Target, an NlpC/P60 family protein from Methylobacterium: MTDPAAYVSARQGRPYTDTEHCWWLVREAQRDLFGRDVPAVLIAGALNARALVRAFHGHAERRNWRQTARPEHGAIVLMHKPGAHARAIHAGIYLALDGGGVFHTDTDHGVTFDGLFELSVRNWRAEFYVPLP

Starting antibody Fv: VH: EVKLQQSGAELARPGTSVKLSCKASGYTFTYFTIQWIKQRPGQGLEWIGAVSAGAGYTRFSQKFKGKATLTADKSSSTAYMQLSSLSSEDSAVYFCARHQPLEPRSSGYAFAYWGQGTSVTVSA VL: DIVMTQSQKFMSTSIGDRVSITCKASQNINKYLAWYQQKPGQSPKLLIYSASNRNTGVPDRFIGSESGTDFTLTISNMQSEDLADYFCQQLISSSSAFGAGTKLELK

Modelled complex:
């Protein structure tokens, strides 16, 4: 399998686009780093909280994942702003690099890798999901 | 209106401690992190650390570990910084700050709201 | 250990000029860069975040740009109220390092 550090390094700074958005990056990384095929979400023109929530929480695939308090290498990360009642509006993948962090892409910075402290000061609250065997 | 109101000037002797406060209003205190920044006279800005009452964490610049203690009180919406073992190097203005509101999918933050600063003078 | 270098401590300028203040990062910071203005006796004021985004209420004459690890704050048509100290800050890591600052002065 591909080296996670090299994978991240090769992709940092790539722009966020309507086709290369947060969930697209999660799907690409799950396939390339972990051999996992996670379902597409409705992406074109629908990059909003409802689309992401419907894709993950309402999809049959959800039963193949369990929520965990502690992140693990390869966990899906769903993120929301403080005070946003029970809705994820962003996604990434947790990688055990440099003390642990989230690989994601955002509208201002493109593809980036943030430690959990950095995510918190960037006003993200994270939920972690790990695959069931 | 977001406001960060800092406590008044401190005059202290070497070897003692002071506790500075930063009272937040105009927003939900637990939704944001309070940052602390030092500025010595005629000099630049140094990041000290951050505290999040909502997430329950603190983080310090390596330089300030052991020097600064950061706490927060949710009931009064107030962040605190205690500086210990004061020396002349600690004479400075200390600011608290908070980042701007972020667009839904943005991680681009910077310190948009600043307290007025608290002057600490440590007599040599 | 990200170092932000503002190589010029002072810059002399005139009202109406185009002024460019530079800041260099010691490594890639993925546009996690802010610019602040500070006048004597005042708190810093945020001008630019994410390298190029103006904060609310900041005049159009303040322009942030980047090339690799080189970041530039440009003031087009400099005004008397723009005489101040200017600081850059990296925000990619928890160390949140600031540049040493550049003081903008009249000729």
């Amino acid at each position: 399998m591909t080296d996670p550090a090299a994978y991240v390094s090769a992709r940092q700074g790539r722009p966020y686009t309507d086709t290369e958005h947060c969930w697209w990056l999660v799907r690409e990384a799950q396939r390339d780093l972990f051999g996992r095929d996670v379902p597409a979400v409705l992406i074109a023109g629908a990059l909003n909280a409802r689309a992401l929530v419907r894709a993950f929480h309402g999809h049959a695939e959800r039963r193949n994942w369990r929520q965990t308090a502690r992140p693990e290498h390869g966990a899906i990360v769903l993120m929301h702003k403080p005070g946003a009642h029970a809705r994820a509006i962003h996604a990434g993948i947790y990688l055990a690099l440099d003390g642990g962090g989230v690989f994601h892409t955002d509208t201002d910075h493109g593809v980036t890798f943030d430690g959990l402290f950095e995510l918190s000061v960037r006003n993200w609250r994270a939920e972690f999901y790990v695959p069931l065997p | 209106e977001v406001k960060l109101q800092q406590s008044g000037a401190e005059l202290a002797r070497p070897g003692t401690s002071v506790k500075l406060s930063c009272k937040a209003s105009g927003y939900t205190f637990t939704y944001f992190t309070i940052q602390w920044i030092k500025q010595r006279p005629g000099q630049g800005l140094e990041w000290i650390g951050a505290v999040s009452a909502g997430a329950g964490y603190t983080r310090f610049s390596q330089k300030f570990k052991g020097k600064a203690t950061l706490t927060a009180d949710k009931s009064s919406s107030t962040a605190y910084m205690q500086l210990s073992s004061l020396s002349s190097e600690d004479s400075a203005v200390y600011f608290c700050a908070r980042h701007q509101p972020l667009e839904p999918r943005s991680s681009g933050y910077a310190f948009a709201y600043w307290g007025q600063g608290t002057s600490v003078t440590v007599s040599a | 250990d990200i170092v932000m270098t503002q190589s010029q401590k002072f810059m002399s300028t005139s009202i109406g000029d185009r002024v460019s203040i530079t800041c260099k990062a010691s490594q890639n910071i993925n546009k996690y860069l802010a610019w602040y203005q500070q006048k004597p006796g005042q708190s810093p004021k945020l001008l630019i975040y994410s390298a190029s985004n103006r904060n609310t209420g900041v005049p159009d004459r303040f322009i942030g740009s980047e090339s690799g690890t080189d970041f530039t704050l440009t003031i087009s048509n400099m005004q008397s109220e723009d005489l101040a100290d200017y600081f850059c800050q990296q925000l990619i890591s928890s160390s949140s390092a600031f540049g040493a600052g550049t003081k903008l002065e009249l000729k």

The site includes a helical stretch from F117 to R122, strands bearing D106, H109 and D114, and loops bearing K81, D108 and N123. Binder residues are marked VH or VL and numbered sequentially along each chain, while unmarked residues belong to the target. All structures and binding outcomes here are computed, and none has been checked by experiment. Each variant is built on the baseline, the best design up to that point.

Suppose VL I92K is present. Does the Fv become a poorer binder? No, it is predicted to be a better one. In CDR-L3, the isoleucine only grazes E118 and R122. Lysine forms a salt bridge with D114 and hydrogen bonds to the F113 backbone, while its own backbone bonds to R122. A long, positive side chain seems to suit this acidic spot, and the variant becomes the baseline.

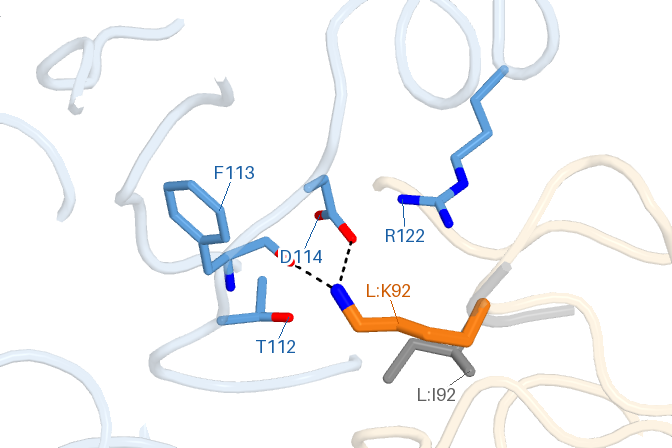
VL I92K near F113, D114 and R122, with the old side chain gray, the new one orange and target residues blue. Throughout, dashed lines are the polar contacts of just the one model drawn; the discussion ignores those that don't recur across predictions.

How does VH S107N with VL Y32F compare with the baseline? It probably outperforms it. The CDR-H3 serine hydrogen bonds to D106 and W124, and asparagine, whose amide both donates and accepts, adds D114 and R122. VL F32 gives up the tyrosine's bonds to those same added partners but still rests against H109 and R122. The substitutions may be complementary, and both are carried forward.

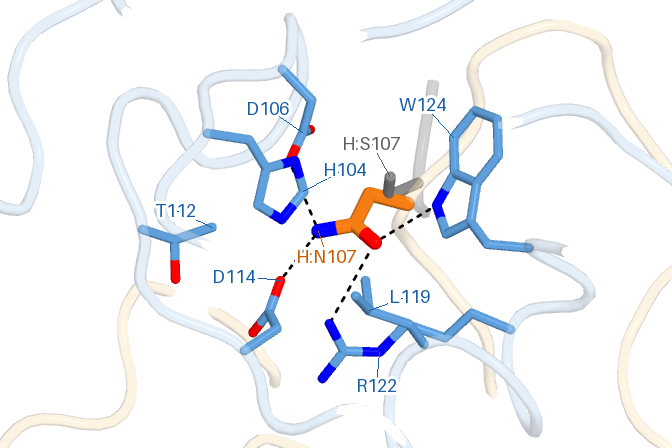
VH S107N among D106, D114, R122 and W124.

Is VH E103Q an upgrade? No, it is a large predicted downgrade. This CDR-H3 glutamate only brushes K81, and glutamine has no lasting contact. VH Y57 also loses its packing on F117, and VL N30 its bond to T112. Lost attraction to K81 may contribute, but the contacts hardly explain so large a drop.

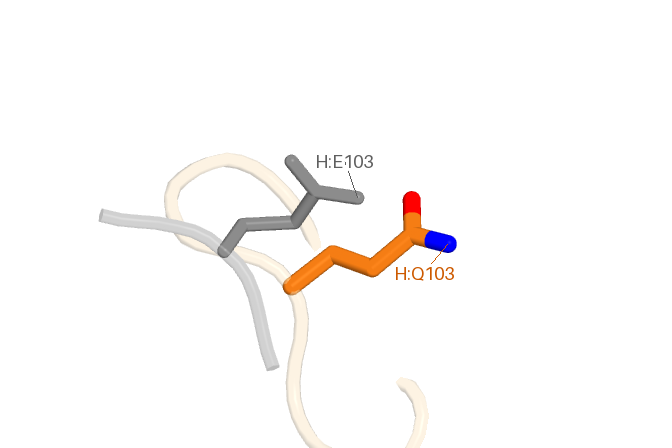
VH E103Q, with no target residue near enough to draw.

With VH N107S and VL N30G/K92F, is binding tightened or loosened? Greatly loosened, by the prediction. No reliable complex emerges, so the new contacts are unknown. The variant removes the VH N107 amide, the VL K92 charge that pairs with D114, and the CDR-L1 asparagine that bonds to Q12, V111 and T112. Any of these losses could matter.

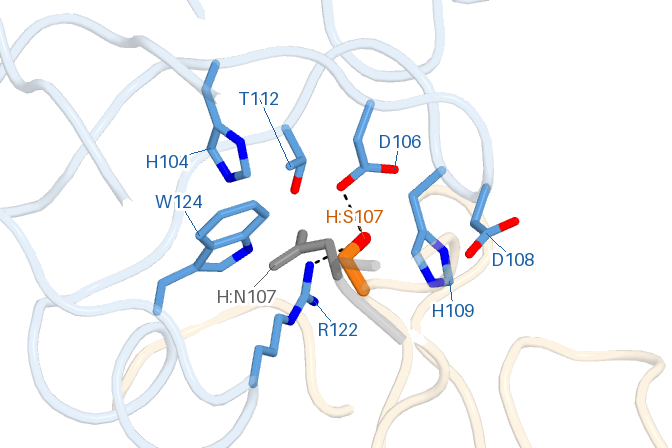
VH N107S near D106, R122 and W124.

What is the expected outcome of VH F32R with VL S94T? Probably much weaker binding, with the Fv's placement uncertain. In the baseline, VH F32 of CDR-H1 lies against N123, while VL S94 of CDR-L3 packs against F117 and bonds to E118. A new charge or an extra methyl group could disturb these fits.

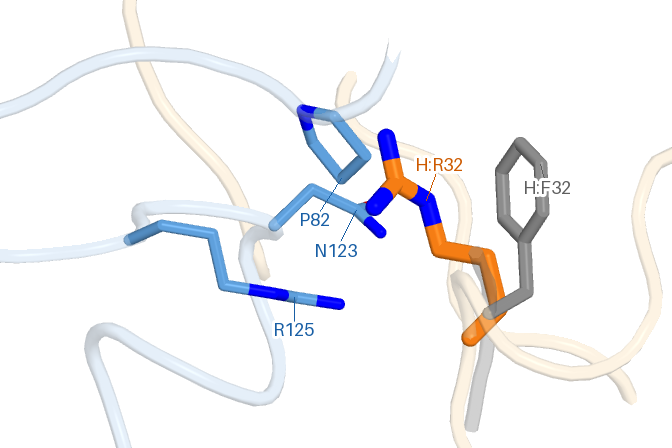
VH F32R overlaid on the earlier pose, near P82, N123 and R125.

Suppose VH F32L and VL N30G are present. Is this a poorer binder? Yes, in the model. Leucine scarcely reaches N123, where the aromatic ring packed, and glycine has no side chain to bond with Q12, V111 or T112. A new contact between VH R105 and L47 apparently fails to compensate.

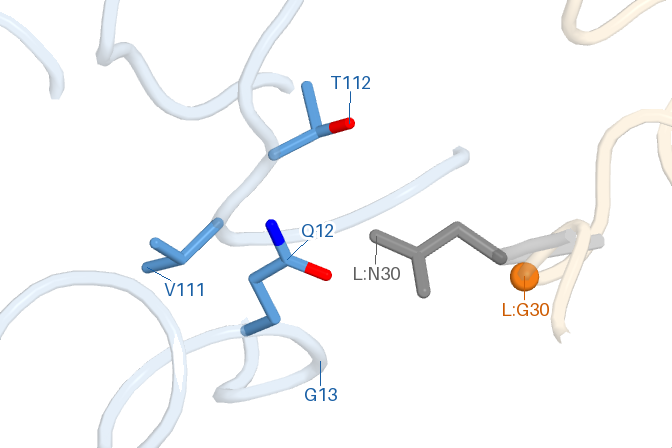
VL N30G beside Q12, G13, V111 and T112.

How does VL L91Y measure up? It probably falls far short of the baseline. The CDR-L3 leucine bonds to R122 through its backbone, whereas tyrosine holds no stable target contact. The Fv shifts, gaining contacts with F117 and R125 but losing those of VH Y31 and VH F32 with N123. The bulkier ring may not fit the original arrangement.

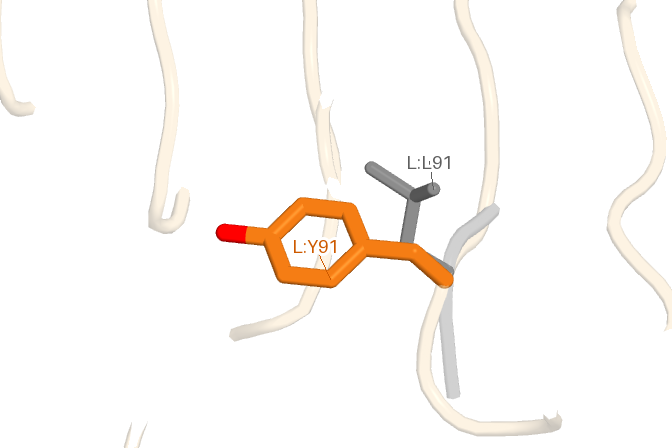
VL L91Y with the old binder overlaid on the new pose and no target residue close enough to show.

Is VH L102P/E103Q/S106Q an upgrade? No, it is predicted to be a steep downgrade, with no dependable docking. In the baseline, VH L102 packs against N123, VH E103 skims K81, and the VH S106 backbone bonds to K81. Proline might distort CDR-H3, though VH E103Q is already costly alone.

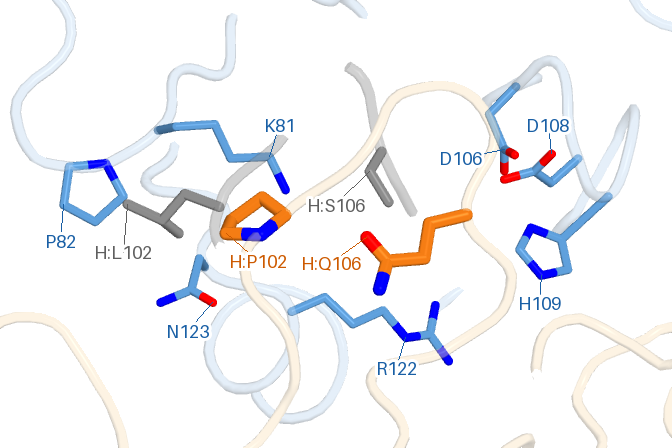
VH L102P/S106Q overlaid on the earlier pose, near K81, R122 and N123.

Does VL S50P tighten or loosen binding? It looks sharply loosened, and the model cannot settle on a complex. This CDR-L2 serine both touches and hydrogen bonds to H109. Proline lacks the hydroxyl and constrains the backbone, and either change could spoil that fit.

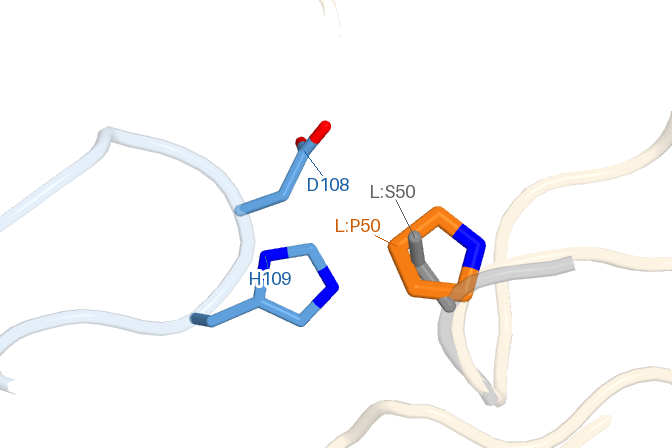
VL S50P overlaid on the earlier pose, beside D108 and H109.

What should we expect from VH F32T/T33L/S106Y? Probably greatly diminished binding. VH T32 keeps little of the ring's contact with N123, VH L33 packs against V121 as threonine did, and VH Y106 loses the backbone bond to K81. The Fv moves, and VH H99 lets go of V121 and N123. No single substitution can be blamed.

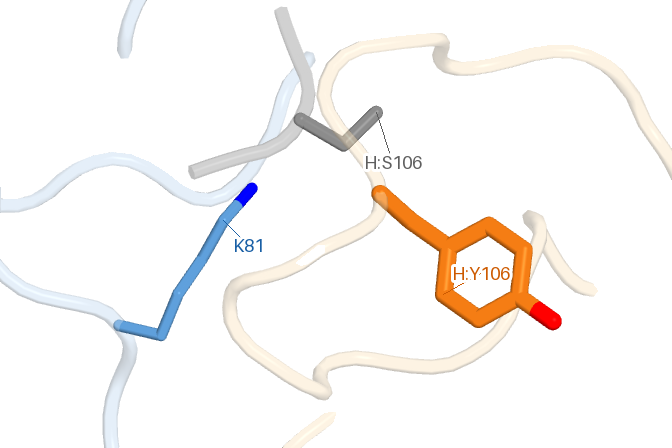
VH S106Y near K81.

Suppose VH P104K/N107W and VL F32K are present. Does binding suffer? Yes, it is predicted to. VH 104 only grazes I89 either way. Tryptophan packs broadly against H90, H104, D106, D108 and W124 but gives up the asparagine's hydrogen bond network. VL K32 pairs with D114 while VL K92 loses that salt bridge, and the new lysine sits near the positive R122, where phenylalanine packed. Repulsion and lost hydrogen bonds may outweigh the added packing.

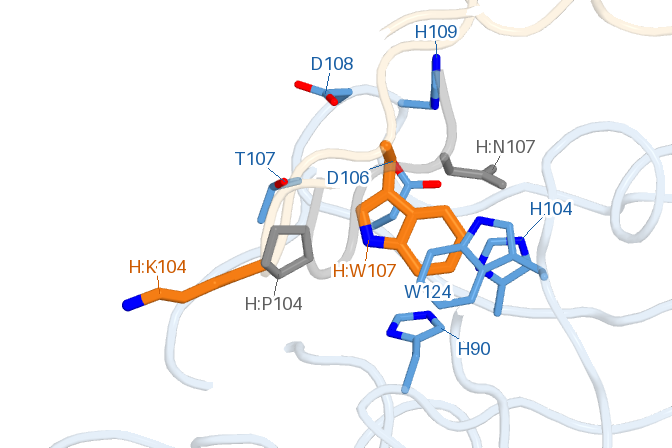
VH P104K/N107W near H90, H104, D106, D108 and W124.

How does VH H99K/R105W with VL S50N fare against the baseline? It probably does far worse, and no trustworthy complex forms. VH R105 has only marginal contact with I89 and W124, but VH H99 bonds to V121 and N123, and VL S50 to H109. Their replacements may not reproduce that geometry.

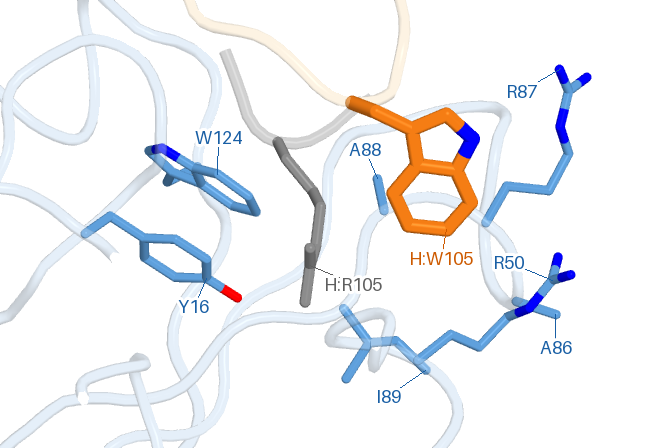
VH R105W near Y16, I89 and W124.

Is VH S52D/E103Q/S106Q an upgrade? Yes, a predicted one. In CDR-H2, aspartate hydrogen bonds to S120, where serine had no lasting contact. VH Q103 still brushes K81, and VH Q106 keeps the backbone bond to it. VH R105 gains packing on I89 and VL N30 a bond to the H109 backbone, though VH L102 leaves N123. The aspartate is a plausible contributor but is never tested alone, and the cost of VH E103Q evidently depends on context. All three enter the baseline.

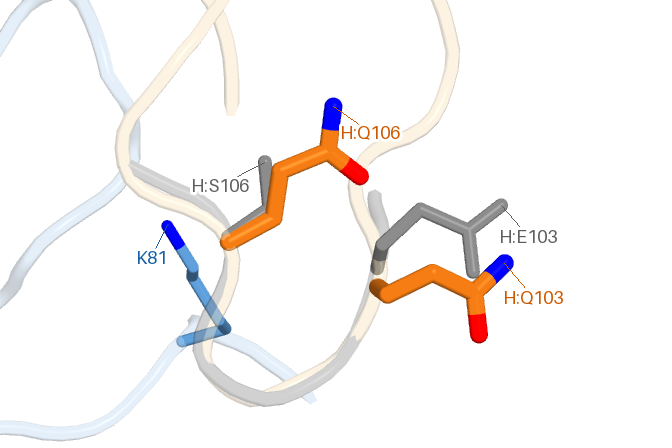
VH E103Q/S106Q near K81.

With VH Y57G/R59Y/N107S, is the grip tighter or looser? Looser, by the look of the model. Glycine removes a faint CDR-H2 contact with F117, while VH Y59 packs there as arginine did and adds V121. Serine retains D106 but loses D114, R122 and W124. That thinner network may explain the decline, despite a new salt bridge from VH D52 to R125.

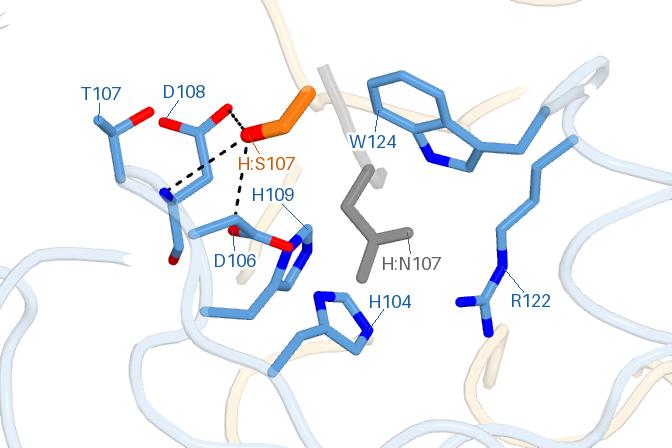
VH N107S near D106, D108, R122 and W124.

What is the likely result of VL K31D? Much weaker predicted binding, with no convincing placement. The CDR-L1 lysine sits at the fringe of D108 and H109. Reversing its charge may turn attraction to D108 into repulsion, although such light contacts cannot establish this.

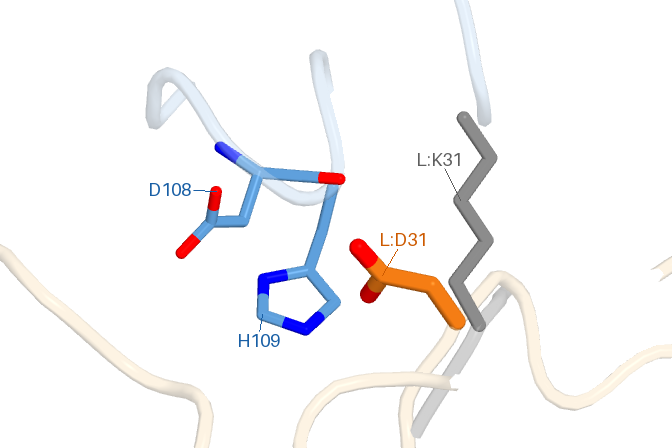
VL K31D overlaid on the earlier pose, near D108 and H109.

Suppose VL S50P is made in the present baseline. Is the binder poorer? Yes, it is predicted to be far poorer. Serine now packs against D108 as well as H109, to which it still bonds, while proline keeps hold of neither. VL N30 also loses its bonds to H109 and T112, suggesting that the disturbance spreads to CDR-L1.

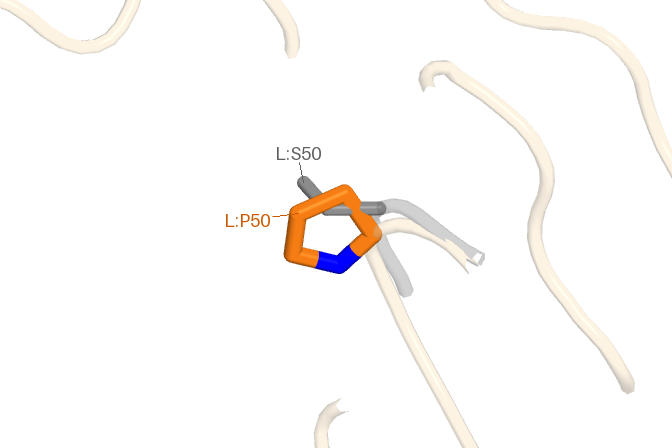
VL S50P with the old binder overlaid on the new pose and no target residue within drawing range.

How does VH P104V with VL F32Q compare? It probably underperforms the baseline badly, and its binding mode is unresolved. The proline lies lightly against K81, I89 and W124 and may help shape CDR-H3. Glutamine removes the flat ring that rests on H109 and R122. Either could be responsible.

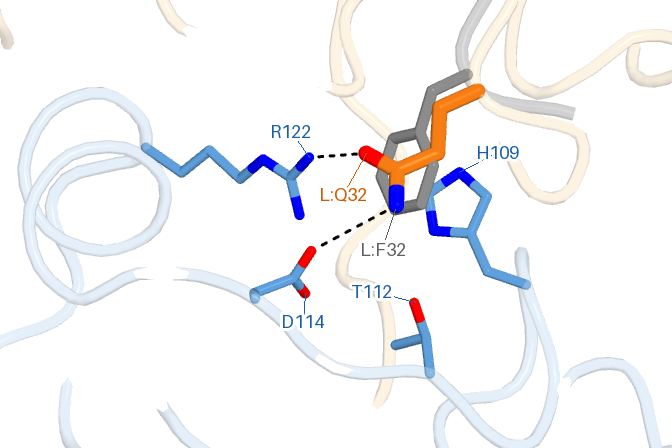
VL F32Q near H109, T112, D114 and R122.

The best design overall carries VH S52D/E103Q/S106Q/S107N and VL Y32F/I92K. It is predicted to bind far better than the starting Fv, with a confidently modelled interface.

Its sequence: VH: EVKLQQSGAELARPGTSVKLSCKASGYTFTYFTIQWIKQRPGQGLEWIGAVDAGAGYTRFSQKFKGKATLTADKSSSTAYMQLSSLSSEDSAVYFCARHQPLQPRQNGYAFAYWGQGTSVTVSA VL: DIVMTQSQKFMSTSIGDRVSITCKASQNINKFLAWYQQKPGQSPKLLIYSASNRNTGVPDRFIGSESGTDFTLTISNMQSEDLADYFCQQLKSSSSAFGAGTKLELK

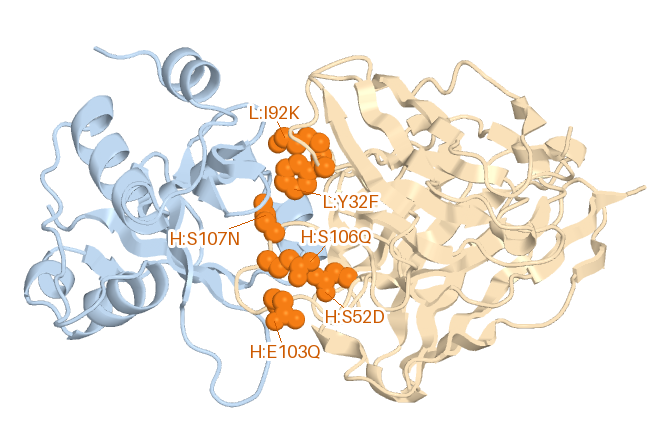
The final complex, with the target pale blue, the binder pale orange and side chains changed from the start as orange spheres.

What does this target want from a binder? The predictions favor a polar network centred on D114 and R122, with lysine at VL 92 for the salt bridge and asparagine at VH 107, which also reaches D106 and W124. Around it they favor aromatic rings at VL 32 against H109 and R122, and at VH 32 against N123. Hydrogen bonds from VL N30, VL S50, VL S94, VH D52 and VH H99 secure the rim, although most of these residues are changed only alongside others.

The clearest things to avoid are proline at VL 50, tyrosine at VL 91 and aspartate at VL 31. Variants that replace VH N107, either aromatic ring or VL N30 also fare worse, always with other substitutions present. Even a lightly engaged residue such as VH E103 can matter, with an effect that depends on the accompanying changes.